Client: A small alanine on a target helix sits amid the binder's hydrophobic side chains. How do swaps around it and elsewhere fare?

The target, a Burkholderiales protein-tyrosine phosphatase: MTGPMTTPPSILLVCIGNRVRSPLAQGFLRAELDSAGLTHVRVDSAGTNVWPGGEPPEREAIFEAARAGIPIEHLRSRELTEADFDSHSQVLAMDWDSHALAEAMAPAEHRHKIGHLAHFARREKVTTIPDPAATGYARTLACIQDACEGWVVKHLVRRPTR

The starting minibinder: SEELLRYFEEHAARFLSPKERRIVRRLIKEGDYEILLNYLGYLEREAYPYNPRKARAIKKVVRFLRRFIKRVRRELQ

Predicted starting complex, target first:
């Protein structure tokens, strides 16, 4: 037993603006976690460069998520802060730019928490989650879904001992 | 790192926000030069369409930093 101060895993998904890819990833990962019975894993999202903050996801992101049964219209954009690296166990970036900004902001002791959501993809051969402005939402959502499934599979196999 | 810090302060700092300056200064102080290169690369690309003077200033620091890293690596051999 590791002691009473061990907290449940908490995952922060980050992109630049926190209005498209990271709220989509948040919603899809929440749904996958719930389906797998991992209800105590917390999921949030933030942006590495957010202005003005407090905005819902972009309308098309809301629409596409709703078509998949994943409501995200209640989410609001917010800036990533140094405190986020203390309060989350993993910080998963959508692309290399958001990864670089997260790395620059993170205290050195927390940099090991930073990774790419796309690294969990098992079927899609991607190193980043594509921007739907470049590839369309179908491609982006397929990558997000695959990566979220991969995250859950990996953590079910490893099952934290406490 | 003192040399790099003086170069940054002279050529680029006045174009950066207080938050951006704090991040750069910390990365220089801690010797996190690869992270610094990536961060400055982003700031340069972000600035280019609306503030080309900022982008050029950052590019100067990036060029200096690359030469600085090469020099430091040779001195350690």
């Amino acid at each position: 037993m590791t002691g009473p101060m061990t907290t449940p895993p908490s995952i922060l998904l980050v992109c630049i603006g926190n209005r498209v890819r990271s709220p989509l990833a948040q919603g899809f990962l929440r749904a996958e976690l719930d389906s797998a019975g991992l209800t105590h894993v917390r999921v949030d999202s933030a942006g590495t460069n957010v202005w003005p903050g407090g905005e819902p996801p972009e309308r098309e992101a809301i629409f596409e998520a709703a078509r998949a049964g994943i409501p995200i219209e209640h989410l609001r954009s917010r800036e990533l802060t140094e405190a986020d690296f203390d309060s989350h166990s993993q910080v998963l970036a959508m692309d290399w730019d958001s990864h670089a900004l997260a790395e620059a902001m993170a205290p050195a002791e927390h940099r090991h928490k930073i990774g790419h959501l796309a690294h969990f993809a098992r079927r899609e051969k991607v190193t980043t989650i594509p921007d739907p402005a470049a590839t369309g939402y179908a491609r982006t959502l397929a990558c997000i879904q695959d990566a979220c499934e991969g995250w859950v599979v990996k953590h079910l196999v490893r099952r934290p001992t406490r | 790192s003192e040399e790099l810090l003086r170069y940054f302060e002279e050529h680029a700092a006045r174009f950066l926000s207080p938050k951006e300056r704090r991040i750069v200064r910390r990365l220089i102080k801690e010797g996190d030069y690869e992270i610094l290169l990536n961060y400055l690369g982003y700031l340069e690309r972000e600035a280019y369409p609306y503030n080309p003077r900022k982008a050029r200033a950052i590019k100067k620091v990036v060029r200096f930093l690359r030469r600085f890293i090469k020099r430091v690596r040779r001195e350690l051999q």

Consultant: That is the target's Ala104, covered by binder residues Ile23, Leu27, Ile35 and Tyr39, with salt bridges around the patch. Every structure and outcome here is computed, with no experimental test. Each variant is made from, and compared with, the best design so far, the reference.

Client: Binder Tyr42, in helix 3, hydrogen-bonds to target Asn49 and lies against Asp97 and Leu101. Y42Q: keep, cut, or indifferent?

Consultant: Cut; predicted binding worsens greatly. Glutamine still meets Asp97 and Leu101 but loses the hydrogen bond, and probably covers less surface than the ring.

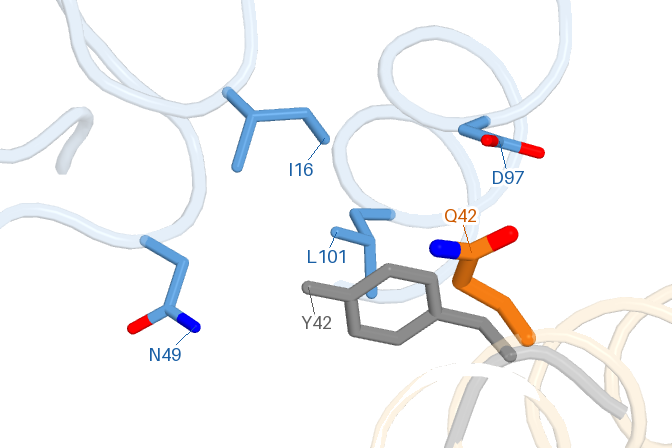
Y42Q beside target Ile16, Asn49, Asp97 and Leu101, with the old side chain gray, the new orange and target residues blue. Only one of the repeated predictions is pictured each time, with dashes for its possible hydrogen bonds; the text counts only contacts that most of the models share.

Client: Binder Lys19, in helix 2, pairs with target Glu79; Ile35, in helix 3, contacts target Glu103, Ala104 and Arg111. Is K19Y+I35Y favourable or unfavourable?

Consultant: Strongly unfavourable in the prediction, with no reliable placement on the target. Lost charge or a crowding ring could be responsible.

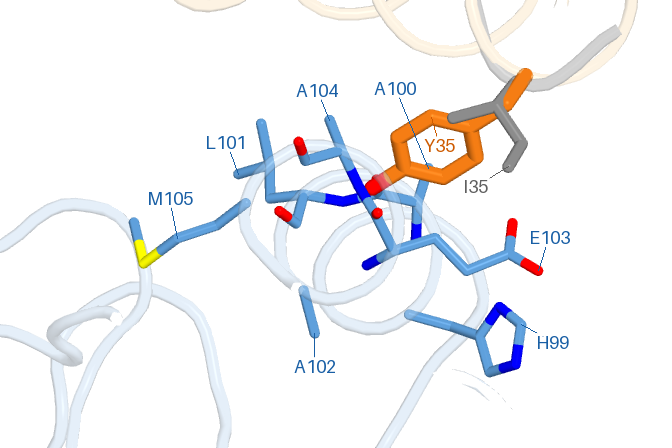
I35Y overlaid on the reference pose, near target Glu103 and Ala104.

Client: Does K19R+D32W undermine the reference? Besides Lys19's bridge, it involves the one from binder loop residue Asp32 to target Arg111.

Consultant: Yes, severely, as modelled; the binding mode becomes uncertain. Arginine preserves the positive charge, so losing Asp32 is the likelier cause, though neither swap is isolated.

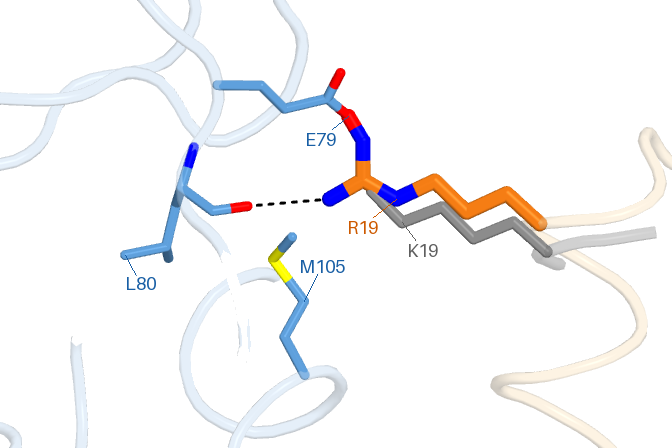
K19R with target Glu79, Leu80 and Met105.

Client: Is D32M+N38L likely to strengthen binding? Asp32 has that bridge, and binder Asn38, in helix 3, grazes target Ala100 and Glu103.

Consultant: No, it probably weakens it greatly, and no dependable pose emerges. Methionine cannot offset Arg111's charge, though the leucine may also contribute.

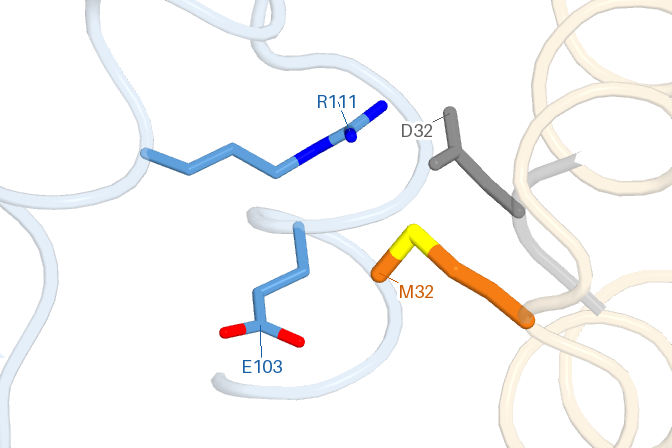
D32M with target Glu103 and Arg111.

Client: Your call on P49S+A57G? Binder Pro49, in helix 3, and Ala57, in helix 4, have no lasting target contact.

Consultant: Keep; predicted binding improves, and this becomes the reference. Neither new residue engages the target, so contacts don't explain it. Replacing proline might relax the helix.

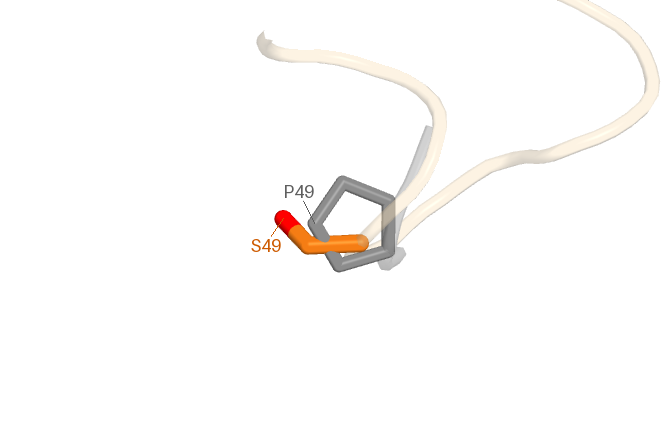
P49S, with no target residue close enough to draw.

Client: Binder Arg26, in helix 2, bridges to target Glu82 and hydrogen-bonds to the backbone of Ala104 and Met105, despite Arg111's like charge nearby. Is R26Y favourable?

Consultant: It is predicted to be very unfavourable, leaving no convincing pose. Tyrosine presumably cannot replace a group that offers both positive charge and several hydrogen-bond donors.

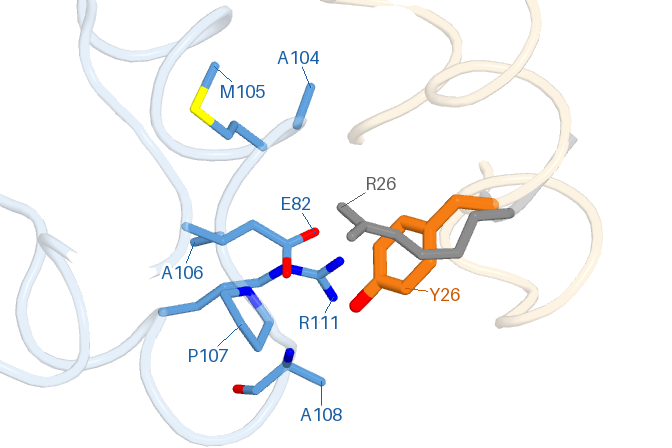
R26Y overlaid on the reference pose, near target Glu82, Ala104, Met105 and Arg111.

Client: Does V24S+G41I undermine the reference? Binder Val24, in helix 2, and Gly41, in helix 3, stay clear of the target.

Consultant: No, it builds on it, with better predicted binding, and becomes the reference. Neither replacement makes steady target contact. Isoleucine suits a helix better than glycine, but that explanation is a guess.

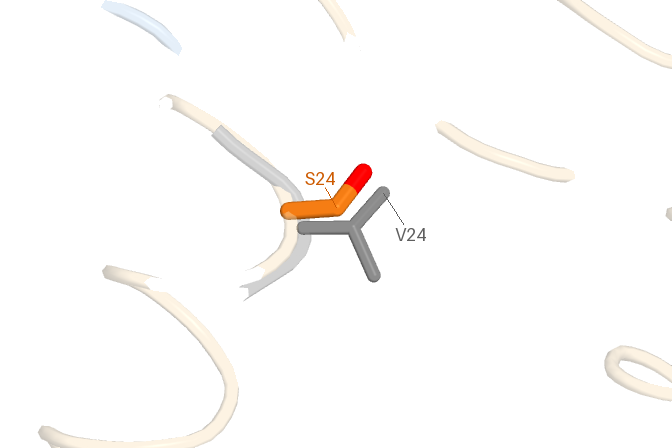
V24S, with no target residue within drawing range.

Client: Would D32V+I35V strengthen binding? The old binder residues both meet target Arg111, and Ile35 also covers Glu103 and Ala104.

Consultant: No, expect much weaker binding, with no settled pose. Removing the charge and shortening the hydrophobic side chain may both loosen this edge.

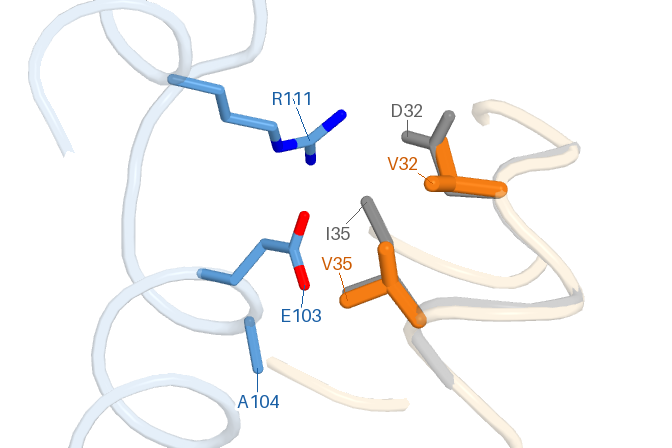
D32V+I35V overlaid on the reference pose, with target Glu103, Ala104 and Arg111.

Client: Binder Tyr7, in helix 1, and Glu34, in helix 3, lack stable target contacts. Keep or cut Y7F+E34R?

Consultant: Indifferent; predicted binding is about flat, so the reference stays. Phe7 remains uninvolved, while Arg34 gains a salt bridge to target Glu103. Exposed bridges often add little because water competes for the charges.

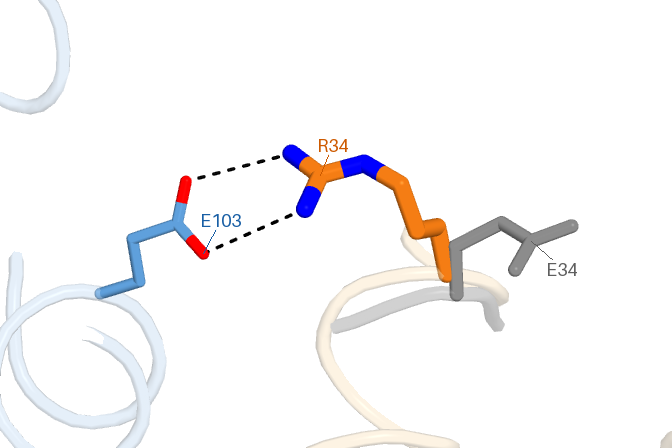
E34R with target Glu103.

Client: State whether R26K+L27F is favourable. Binder Arg26 holds target Glu82 and the nearby backbone; Leu27, also in helix 2, rests on Ala104.

Consultant: Markedly unfavourable, by prediction, and the binder has no trustworthy placement. Lysine has fewer donors and phenylalanine may crowd Ala104; either could matter.

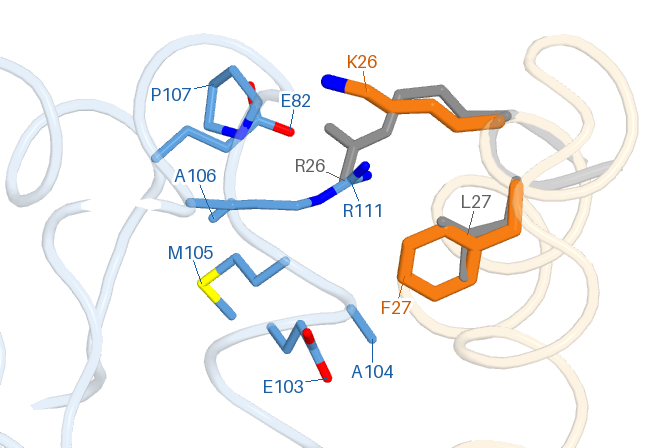
R26K+L27F overlaid on the reference pose, near target Glu82, Ala104 and Met105.

Client: Does R26F, at that same charged, backbone-bonding position, undermine the reference?

Consultant: Yes, heavily, in the model, with no credible pose. Phenylalanine offers neither charge nor side-chain hydrogen bonds, which suggests arginine's polar tip is what counts.

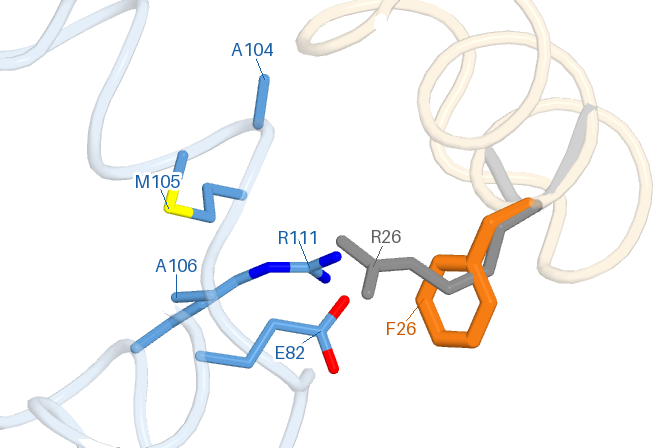
R26F overlaid on the reference pose, near target Glu82, Ala104, Met105 and Arg111.

Client: Is L27I+Y39W likely to strengthen binding? Binder Leu27 touches target Ala104, and Tyr39, in helix 3, spans Leu101 and Ala104.

Consultant: No, it probably weakens it sharply. Both replacements keep those partners, and hydrogen bonds even appear from binder Arg26 to the target's Ala106 backbone and from binder Tyr42 to target Asn49. The contacts don't explain the drop; poorer shape fit is possible.

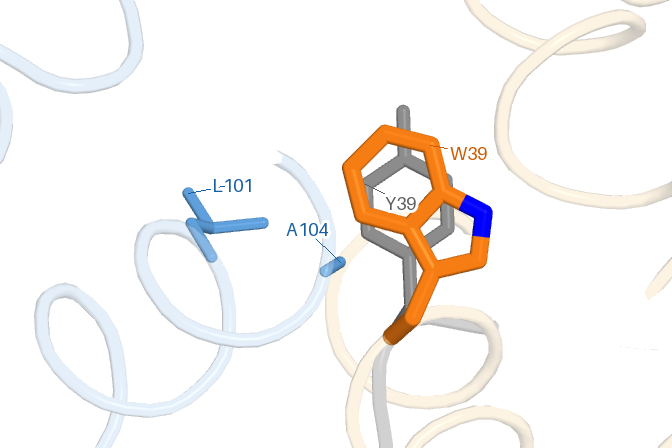
Y39W with target Leu101 and Ala104.

Client: Give me a call on L27A+I35H, where both old binder residues cover target Ala104.

Consultant: Cut; computed binding is far worse and the pose is unresolved. Alanine shortens one side chain and histidine makes the other polar, plausibly spoiling the hydrophobic cover.

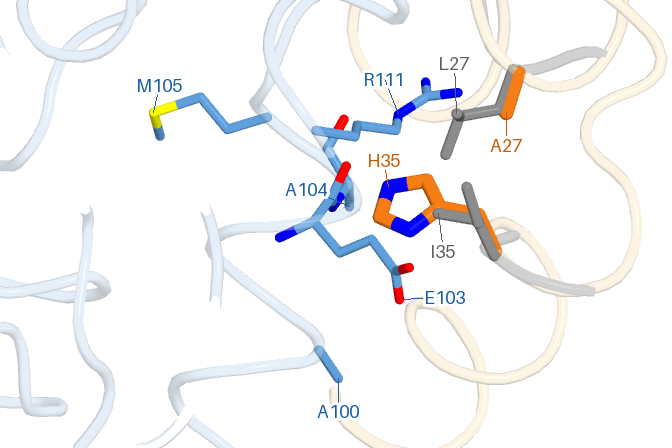
L27A+I35H overlaid on the reference pose, near target Glu103, Ala104 and Arg111.

Client: Is R26K+Y42R favourable or unfavourable? Binder Arg26 has its bridge and backbone bonds; Tyr42 now lies against target Ile16, Asp97 and Leu101.

Consultant: Decidedly unfavourable, as predicted. Lys26 bonds to the target backbone at Ala104, Met105 and Ala106, still near Arg111, but loses Glu82. Arg42 bridges to target Asp97 and touches Ala100, giving up Ile16 and Leu101. The new polar contacts apparently cannot repay those losses.

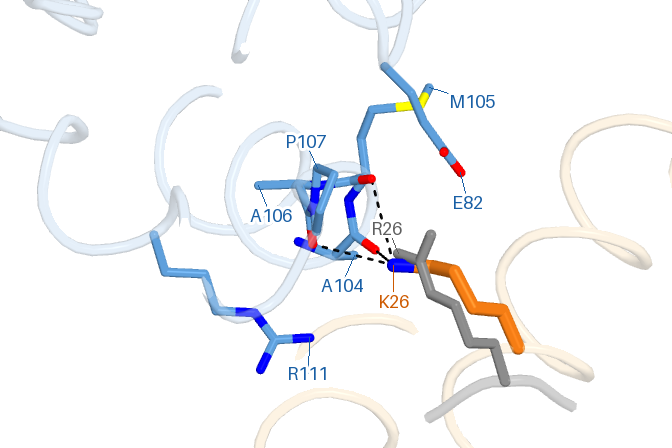
R26K with target Glu82, Ala104, Met105, Ala106 and Arg111.

Client: Does I35V+Y39W undermine what binder Ile35 and Tyr39 do around target Leu101, Glu103, Ala104 and Arg111?

Consultant: Yes, predicted binding falls a long way. Both keep their partners, but binder Tyr42 loses target Ile16. Tryptophan's bulk may shift the fit, though Y39W never appears alone.

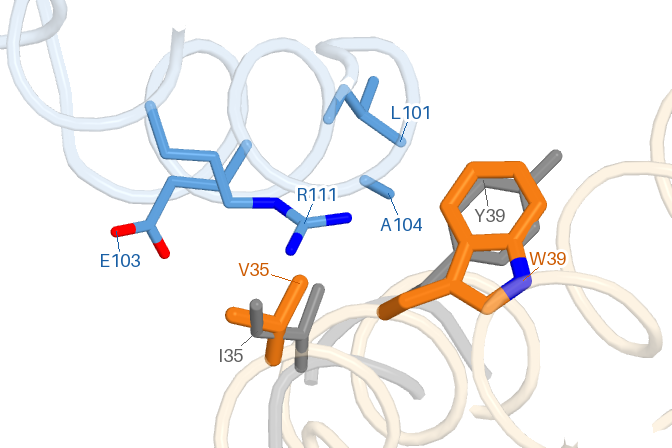
I35V+Y39W with target Leu101, Glu103, Ala104 and Arg111.

Client: Binder Leu43, in helix 3, has no persistent target contact. Is L43H likely to strengthen binding?

Consultant: Yes, the prediction improves, making this the reference. His43 only brushes target Leu101, too little to explain the gain clearly.

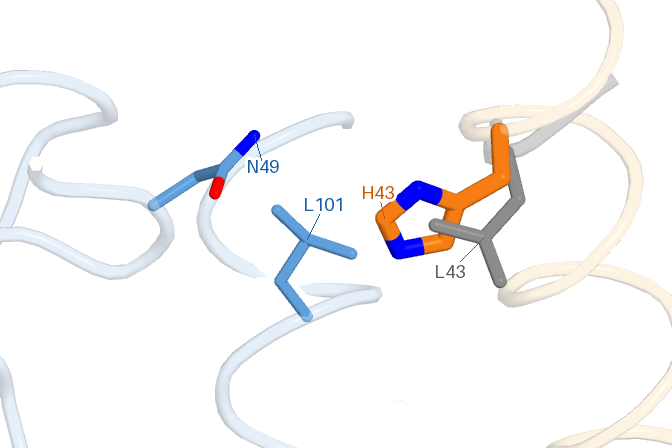
L43H with target Asn49 and Leu101.

Client: Keep or cut Y42N, given binder Tyr42's packing against target Ile16, Asp97 and Leu101?

Consultant: Cut; modelled binding worsens greatly. Asparagine loses Ile16 and merely skims Asp97, Ala100 and Leu101. As with glutamine and arginine, the missing ring seems the common problem.

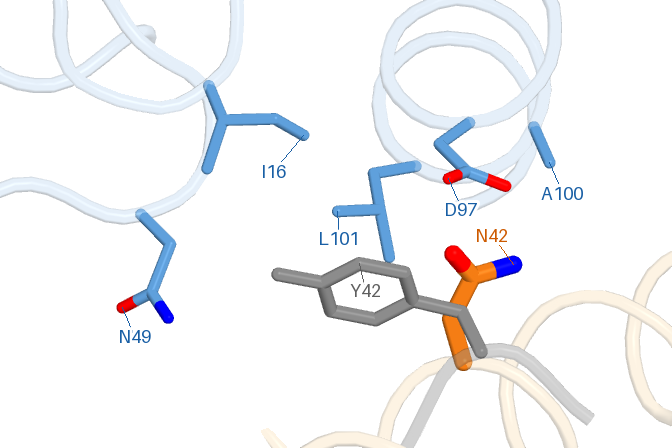
Y42N with target Ile16, Asn49, Asp97, Ala100 and Leu101.

Client: Binder Val62, in helix 4, doesn't engage the target. Is V62I favourable or unfavourable?

Consultant: Neither; it looks neutral in the prediction, and the reference stays. Isoleucine is similar in chemistry and makes no steady target contact either.

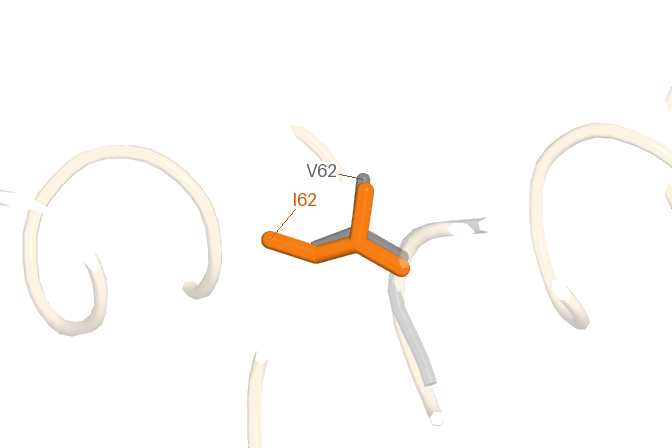
V62I, with no target residue near enough to show.

Client: Which design comes out best?

Consultant: The one carrying V24S+G41I+L43H+P49S+A57G. It is predicted to bind far better than the start, with a confidently modelled interface.

Its sequence: SEELLRYFEEHAARFLSPKERRISRRLIKEGDYEILLNYLIYHEREAYSYNPRKARGIKKVVRFLRRFIKRVRRELQ

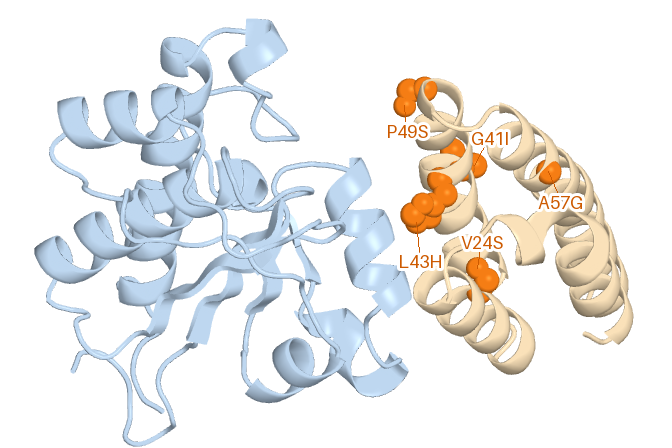
The final complex, target pale blue and binder pale orange, with side chains that differ from the start as orange spheres.

Client: What does this target want from a binder?

Consultant: The predictions favor hydrophobic cover over its Ala104 and Leu101, supplied by binder Ile23, Leu27, Ile35 and Tyr39, plus an aromatic ring at binder position 42 against target Ile16, Asp97 and Leu101. They favor arginine at binder position 26, reaching both target Glu82 and the backbone, and an acidic residue at 32 facing target Arg111. Binder Lys19 and Arg45 complete the rim, pairing with target Glu79 and Asp97.

The clearest things to avoid are an aromatic at 26 and a small polar residue at 42. Resizing the hydrophobic side chains or removing Asp32's charge also fares badly, though that evidence comes from paired swaps, and Ile23 and Arg45 are never varied. The predicted gains come from positions with little or no target contact, so the models favor preserving the interface and adjusting the helices around it.